The starting design is an antibody Fv set against a largely helical surface of an SCP2 domain-containing protein from Eubacteriales. Every structure and binding effect here is a model's prediction, not an experimental finding.

Target sequence: MTYAEFFSEIKGKFMEADVSDISEHLAYQFNIVGEAEGIFYVEVKDGAICVEPYEYFDRDAMFTGKAETFMKIAAGKLDPVLAVTLQKLKVEGDIGKALRLKEFIDKKSNSDNES

Starting design: VH: DVQLQESGPSLVKPSQTLSLTCSVTGDSITSHSWSWIRKFPGNRLEYMGYVDDDGDIFYNPSLKSRISITRDTSKNQYYLDLNSVTTEDTATYYCANLDRYYWGQGTLVTVSA VL: DIVLTQSPATLSVTPGNSVSLSCRASQSVYILLHWYQQKSHESPRLLIKYSSELFSGIPSRFRGRGRGTRFRLSINSVETEDFGMYFCQQLTTRPLTFGGGTKLEIK

Co-folded model of the target and the binder:
């Protein structure tokens, strides 16, 4: 799996999230290590979500892990909290805002079909 | 329906290796994380370690190099070996699923001369 | 290691009354704390995920709350089937540690 293929799929999953009721400005950096190495950010601002393959310097939290870990989480096969506990996913920055990300992803309609 | 069952000897002599098997049905051991947990007399629980879906392993540092966790994906089983046991290793041993919170029934292992 | 301190060690209650059990962490675990019940001759059973999320199939008389270092499990109108041991477990840092337990017994 190339970074471009990975990013396209992950962006698609993030863009499914319903963030229309979020008034906060939230920014998250993702660092993909190993195969499909690269970076991207997710920004929630003014009830909209933006996912771009660039660094976000003034981010609230930063996640580091392998592409396969993120794919398992996106597929509903791995709890992201458990992924952190298992040290498959590293979280830096504001842990409360990192947990906030899980919260609005869990609210997306039809997300149950990710399994 | 996921079920876990511990098996192995109920009595082990000091200095020997305690060896247990967890047999899993209803789920593949390559899908989740699988752990060993023990309960001492007096109700203290200790998390011993796990093997995850990738086959990566964590051991509780309190057990240092005495512990080994392995798996056999063709039998859908995973194993605990605890070397050089003493009477302080007397406990009920559980296998458990980290992701879905299923536990085996537990097996009491007594370490005694 | 994160130490979880549960209090009281034993709690005597008449069925129908309500109780509250305490779990304190030696450092912040955010909301990453589970509650388990273990009755005599049974395996531990998950009651509450992530401080306050009731696990599937668990009666609504069980309620969890707390964040950071202080957590509570409440049981409204205790039933005879609720007697047994209760353990908290933290999930922030390996090794995953448990509290020493609270025994809930009939008064």
């Amino acid at each position: 799996m190339t970074y471009a293929e990975f990013f396209s799929e992950i962006k698609g999953k993030f863009m499914e999230a319903d963030v229309s009721d979020i008034s906060e400005h939230l920014a998250y950096q993702f660092n993909i290590v190993g195969e499909a190495e690269g970076i991207f950010y997710v920004e929630v601002k003014d009830g909209a979500i933006c996912v771009e393959p660039y660094e976000y310097f003034d981010r609230d939290a930063m996640f580091t892990g392998k592409a396969e870990t993120f794919m398992k989480i996106a597929a509903g096969k791995l709890d992201p909290v458990l992924a952190v506990t298992l040290q498959k996913l590293k979280v830096e920055g504001d842990i409360g805002k990192a947990l906030r990300l899980k919260e609005f992803i869990d609210k997306k309609s039809n997300s149950d079909n990710e399994s | 329906d996921v079920q876990l069952q511990e098996s192995g000897p109920s009595l082990v002599k000091p200095s020997q290796t305690l060896s247990l098997t967890c047999s899993v049905t209803g789920d593949s051991i390559t899908s989740h994380s699988w752990s060993w947990i023990r309960k001492f007399p007096g109700n203290r629980l200790e998390y011993m370690g796990y093997v995850d879906d990738d086959g990566d392993i964590f051991y509780n540092p309190s057990l240092k190099s005495r512990i080994s966790i392995t798996r056999d994906t063709s039998k859908n089983q995973y194993y605990l070996d605890l070397n050089s046991v003493t009477t302080e290793d007397t406990a009920t041993y559980y296998c458990a699923n980290l992701d879905r919170y299923y536990w085996g029934q537990g097996t009491l292992v007594t370490v005694s001369a | 290691d994160i130490v979880l301190t549960q209090s009281p060690a034993t709690l005597s209650v008449t069925p129908g009354n309500s109780v509250s059990l305490s779990c304190r962490a030696s450092q912040s675990v955010y909301i990453l704390l589970h509650w388990y019940q273990q009755k005599s001759h049974e395996s531990p059973r998950l009651l509450i995920k992530y401080s306050s999320e009731l696990f599937s199939g668990i009666p609504s008389r069980f309620r969890g709350r707390g964040r950071g270092t202080r957590f509570r499990l409440s049981i409204n109108s205790v039933e005879t089937e609720d007697f047994g041991m209760y353990f908290c477990q933290q999930l922030t840092t390996r090794p995953l540690t448990f509290g020493g337990g609270t025994k809930l017994e009939i008064k």

Binder residues carry H: or L: for the heavy or light chain and are numbered sequentially along each; unprefixed residues are the target's.

In CDR-H2, H:Asp52, H:Asp53, H:Asp54 and H:Asp56 form salt bridges with Lys72, Lys88 or both, while H:Tyr50 rests on Leu86. CDR-H3 covers Leu82, and CDR-L3 meets Thr85 and Gln87. L:Tyr30 lies against Ile95, L:Leu32 against Val81, and L:Tyr50 hydrogen-bonds to Asp79. This design is the current lead until a variant beats it.

Q: How would binding shift if the binder took on H:S33W/L:Y50I?

A: It would likely weaken. In CDR-H1, H:Ser33 only grazes Leu86, whereas tryptophan packs against Leu78 and Leu86. But isoleucine gives up L:Tyr50's hydrogen bond to Asp79 and its packing on Asp79 and Val81. That loss may outweigh the new contact.

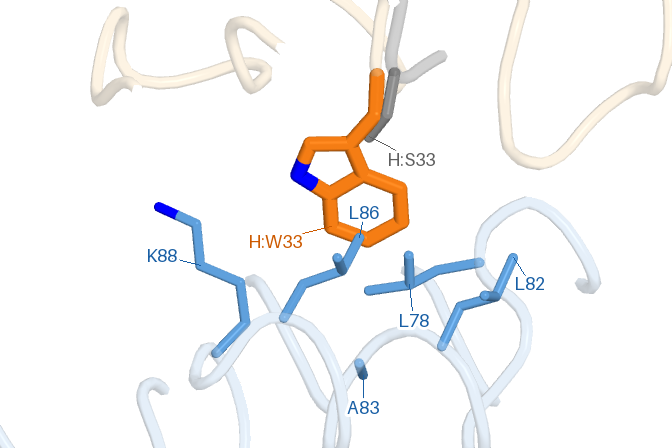
H:S33W near Leu78, Leu82 and Leu86, with the old side chain gray, the new one orange and target residues blue. In every panel, a dashed line is a polar contact in that particular model; the description keeps to bonds found in a majority of the models.

Q: Does H:D52E/L:L96V compromise binding relative to the current lead?

A: Yes, severely, by prediction. The longer glutamate touches Lys88 but loses H:Asp52's salt bridge, and the shorter valine scarcely reaches Thr85, which L:Leu96 covers. Both substitutions preserve chemical character, so side-chain length appears to matter.

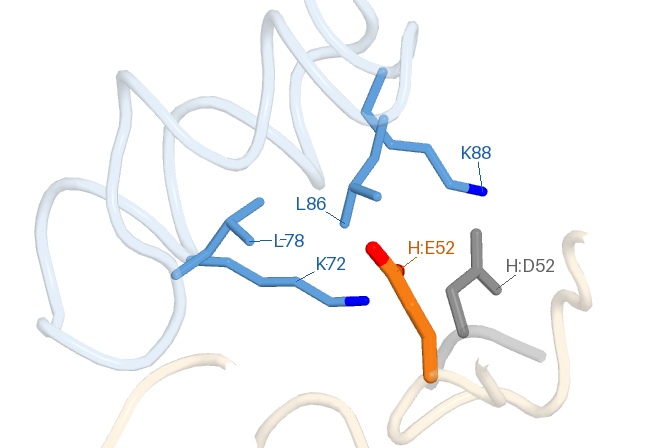
H:D52E with Lys72, Leu86 and Lys88.

Q: True or false: with H:S33N/H:D54A, the binder no longer binds as well as the current lead.

A: True; it is predicted to bind far less well. No reliable pose emerges, so the new contacts are unknown. Alanine cannot replace H:Asp54's salt bridges to Lys72 and Lys88, a plausible cause, though the asparagine replacing the serine near Leu86 may contribute.

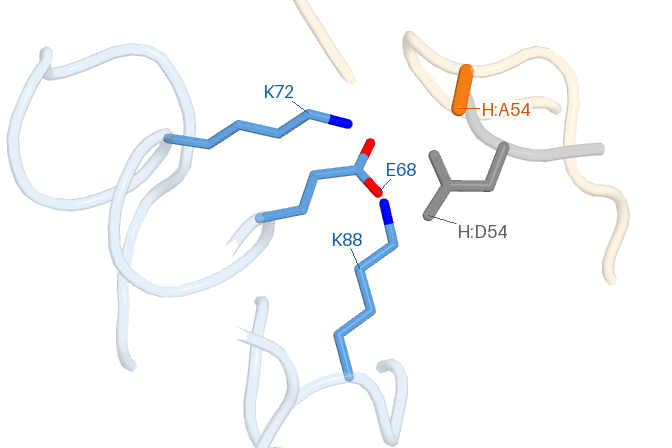
H:D54A with Glu68, Lys72 and Lys88.

Q: Would ordering H:S33V/L:L91Q give me a better binder?

A: No, the model expects an equivalent one. Valine makes fuller contact with Leu86 than serine does. Glutamine keeps L:Leu91's backbone hydrogen bond to Thr85 and adds a side-chain bond and packing there. However, L:Leu96 loses Thr85, so gains and losses may cancel.

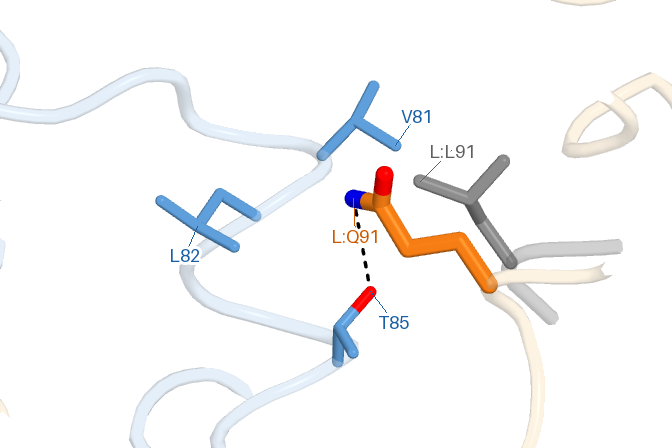
L:L91Q with Val81, Leu82 and Thr85.

Q: Claim: the H:D54E/H:L98E variant and the current lead bind about equally. True or false?

A: False; the variant's predicted binding is much worse, and it cannot be placed with confidence. H:Leu98 sits on Leu82, where a charged glutamate would be a poor partner. Lengthening H:Asp54 could also upset its lysine salt bridges.

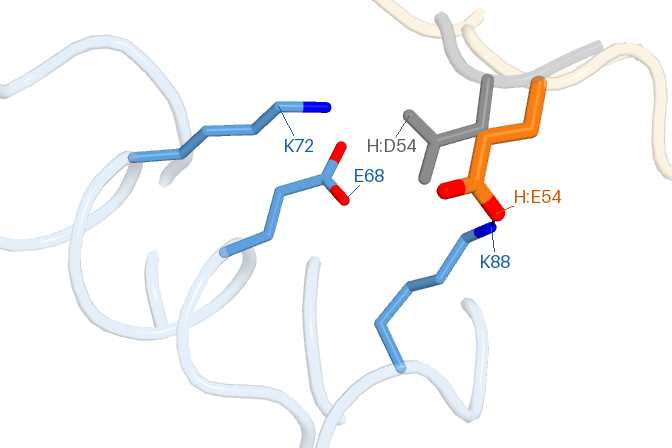
H:D54E with Glu68, Lys72 and Lys88.

Q: Quick question: does L:Y30K/L:L96M make the binder bind better?

A: No, it is expected to bind worse. Methionine retains leucine's contact with Thr85, but lysine hardly touches Ile95, where L:Tyr30 lays its ring. Losing that hydrophobic contact is the likelier cause.

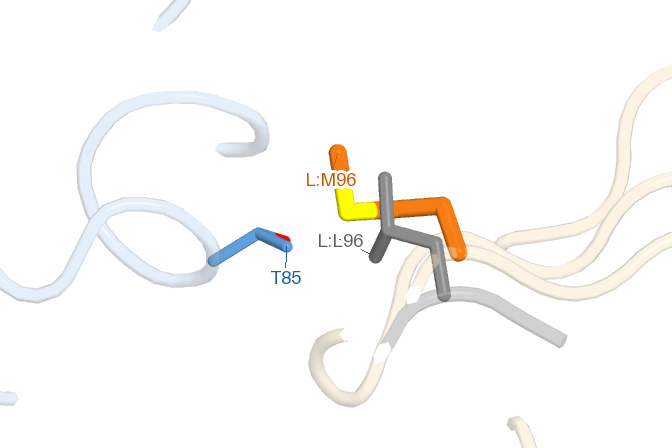
L:L96M beside Thr85.

Q: How would binding shift with L:Y30W?

A: It would probably stay about the same. Tryptophan packs against Ile95 as tyrosine does, although L:Arg94 slips off Thr85. Either aromatic ring seems to serve this CDR-L1 position.

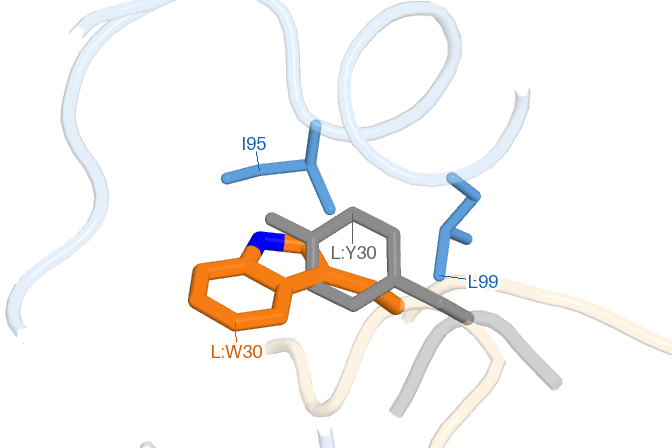
L:Y30W with Ile95 and Leu99.

Q: Does H:D54Q/L:R94H compromise binding?

A: Yes, the prediction is weaker binding. Neutral glutamine forfeits H:Asp54's salt bridges, and H:Asp56 loses Lys88 as H:Asp53 picks it up. Histidine still packs on Thr85 and Gln87, trading arginine's hydrogen bond to Gln87 for one to the Thr85 backbone. The missing charge is a reasonable suspect, but is not tested alone.

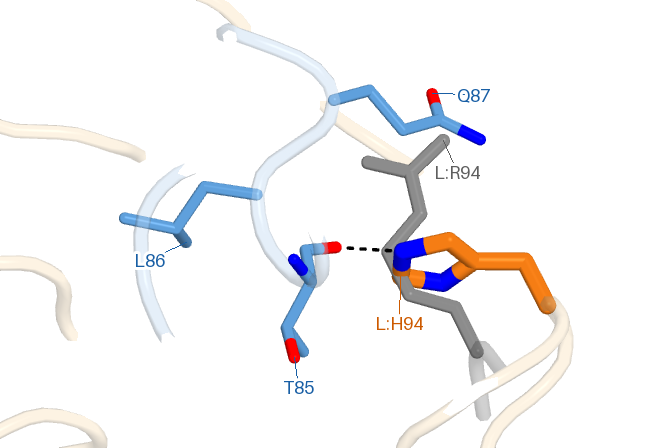
L:R94H with Thr85, Leu86 and Gln87.

Q: True or false: with L:I31Y, the binder no longer binds as well as the current lead.

A: False; it is predicted to bind better. In CDR-L1, L:Ile31 merely brushes Leu99. Tyrosine packs against Leu99 and Glu103 and hydrogen-bonds to the Leu99 backbone, while neighbouring L:Leu32 gains Leu99 too. A long ring with a polar tip apparently suits this partly hydrophobic, partly charged helix. The variant becomes the current lead.

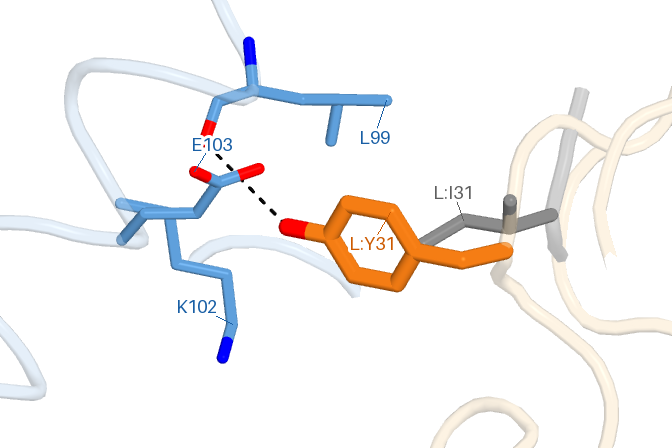
L:I31Y with Leu99, Lys102 and Glu103.

Q: Would ordering L:Y30E give me a better binder than I have now?

A: No, a worse one is predicted. L:Tyr30 now covers Ile95 and Leu99, whereas glutamate makes no lasting contact. L:Tyr31 also loses its hydrogen bond, and L:Leu32 its hold on Leu99, suggesting that the ring at position 30 helps seat the whole loop.

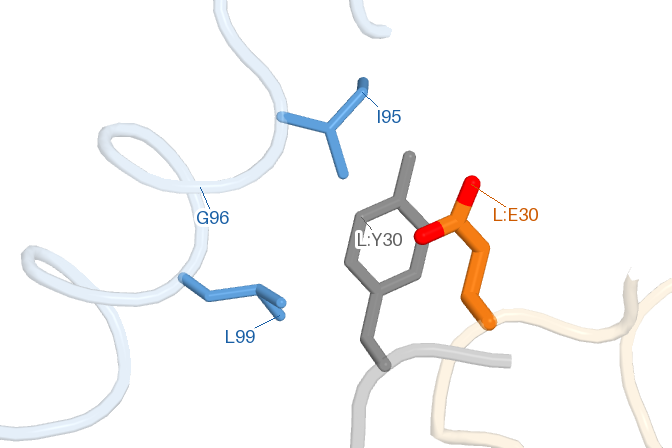
L:Y30E with Ile95, Gly96 and Leu99.

Q: Claim: the H:L98N/L:Y50V variant and the current lead bind about equally. True or false?

A: False; modelled binding is far worse, with no trustworthy pose. Polar asparagine replaces a leucine that now rests on Leu86, and valine cannot supply L:Tyr50's hydrogen bond to Asp79. Either loss, or both, could be responsible.

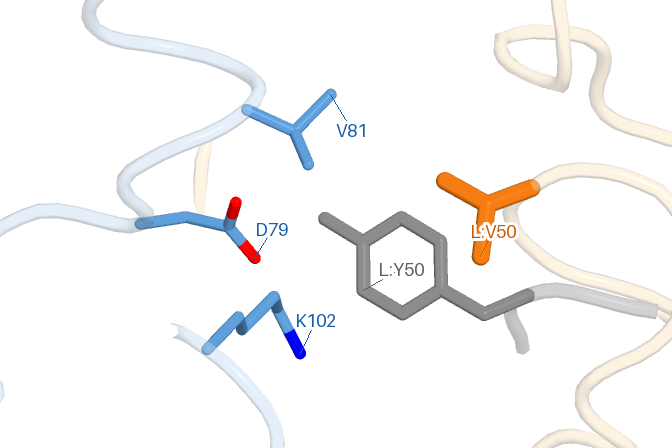
L:Y50V with Asp79, Val81 and Lys102.

Q: Does L:Y31N/L:Y50N make the binder bind better?

A: No, predicted binding falls. Asparagine 31 of the light chain only skims Leu99, and L:Asn50 leaves Asp79 and Val81. Both tyrosines' hydrogen bonds disappear, presumably because asparagine lacks their reach. New salt bridges, from L:Lys49 to Asp79 and H:Asp56 to Lys88, do not make up the difference.

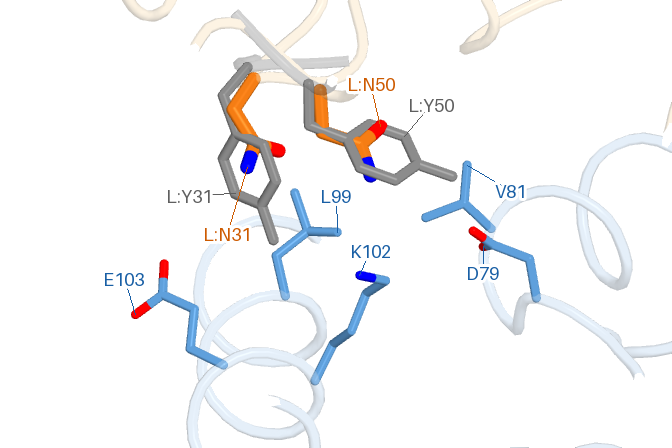
L:Y31N/L:Y50N with Asp79, Val81, Leu99 and Glu103.

Q: How would binding shift if the binder took on H:D99N/L:L91V?

A: It would probably strengthen. Asparagine keeps H:Asp99's contact with Leu82 without putting a charge against that hydrophobic side chain. Valine loses L:Leu91's backbone bond to Thr85, but H:Tyr50 now bonds to the Thr85 backbone, H:Ser33 and H:Asp52 settle onto Leu86, and H:Asp54 no longer crowds the like-charged Glu68. This resettling may explain the gain, though neither substitution can be credited alone. Both carry forward into the current lead.

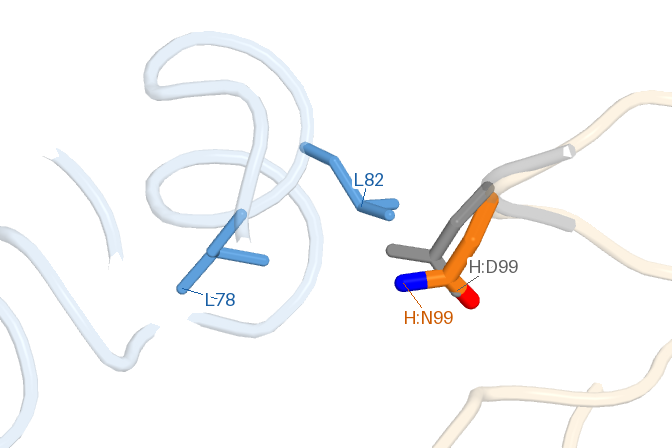
H:D99N with Leu78 and Leu82.

Q: Does H:N99I compromise binding relative to the current lead?

A: Yes, the predicted drop is large. Isoleucine still touches Leu82, but H:Ser33 and H:Asp52 come off Leu86, H:Tyr50's hydrogen bond moves from Thr85 to Leu86, and H:Asp54 nears Glu68 again. The branched side chain may shift how the heavy chain sits. A hydrophobic neighbour does not always call for a hydrophobic residue.

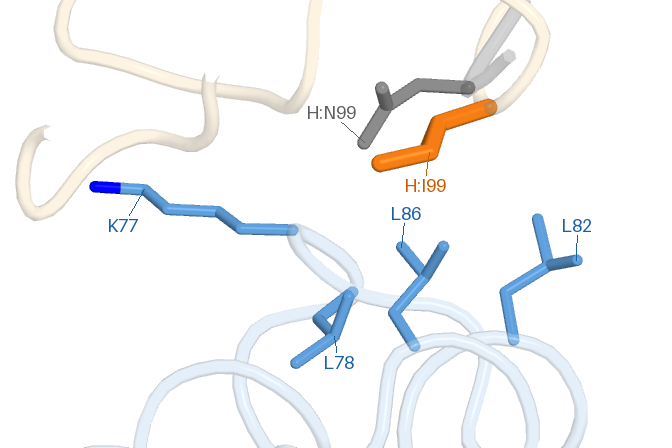
H:N99I with Leu78, Leu82 and Leu86.

Q: True or false: with H:L98M/L:T92L, the binder no longer binds as well as the current lead.

A: False; computed binding improves. Methionine packs on Leu82 just as leucine does, and neither threonine nor leucine at L:92 steadily touches the target. The contacts do not explain the gain. The current lead takes on both substitutions.

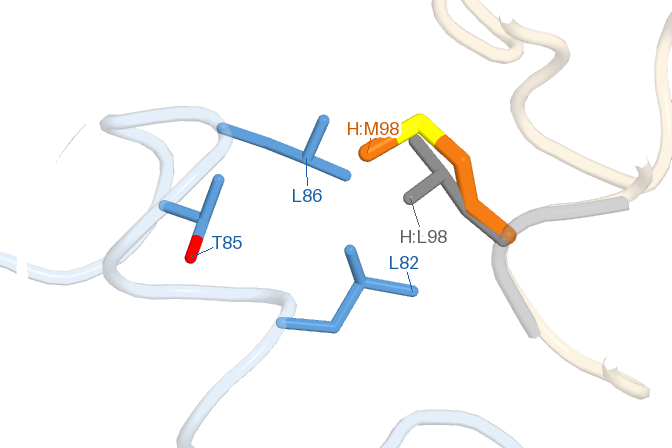
H:L98M with Leu82, Thr85 and Leu86.

Q: Would ordering L:Y30N/L:K49R give me a better binder?

A: No, the model expects a worse one. Asparagine keeps Leu99 but loses the tyrosine's contacts with Ile95 and Gly96. In the framework, arginine preserves L:Lys49's salt bridge to Asp79 but brings positive charge near Lys102. Both changes could cost something.

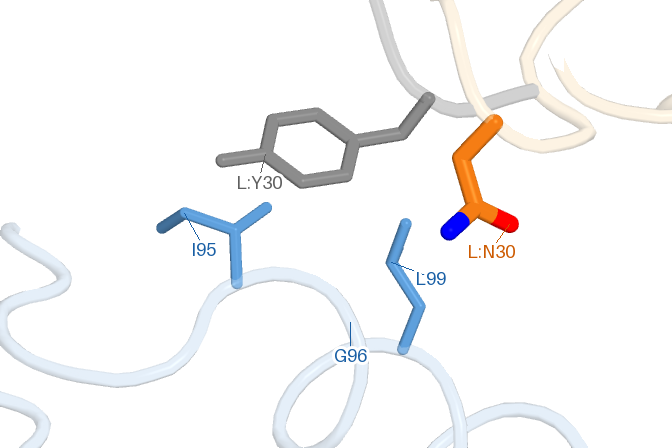
L:Y30N with Ile95, Gly96 and Leu99.

The best design overall carries H:L98M/H:D99N/L:I31Y/L:L91V/L:T92L. It is predicted to bind far better than the start, with a confidently modelled interface.

Final design: VH: DVQLQESGPSLVKPSQTLSLTCSVTGDSITSHSWSWIRKFPGNRLEYMGYVDDDGDIFYNPSLKSRISITRDTSKNQYYLDLNSVTTEDTATYYCANMNRYYWGQGTLVTVSA VL: DIVLTQSPATLSVTPGNSVSLSCRASQSVYYLLHWYQQKSHESPRLLIKYSSELFSGIPSRFRGRGRGTRFRLSINSVETEDFGMYFCQQVLTRPLTFGGGTKLEIK

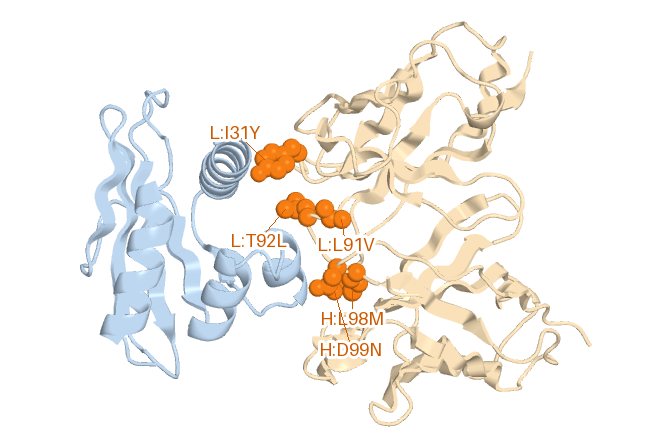
The final complex, with the target pale blue, the binder pale orange and side chains that differ from the start as orange spheres.

So what does this target want? Along Ile95, Leu99 and Glu103, the predictions favor aromatic rings: tyrosine or tryptophan at L:30 and tyrosine at L:31. Over Leu82 they favor methionine or leucine at H:98 beside a small polar residue at H:99, asparagine in the best design. That design also keeps L:Tyr50 on Asp79 and Val81, H:Tyr50 and L:Leu96 at Thr85, and the aspartates at H:52 to H:54 facing Lys72 and Lys88.

The clearest things to avoid are glutamate at L:30 and isoleucine at H:99, each tested alone. Predicted binding also falls whenever a variant replaces H:Asp52 or H:Asp54, even with glutamate, shrinks L:Tyr50, or puts glutamate or asparagine at H:98, although those warnings rest on paired substitutions.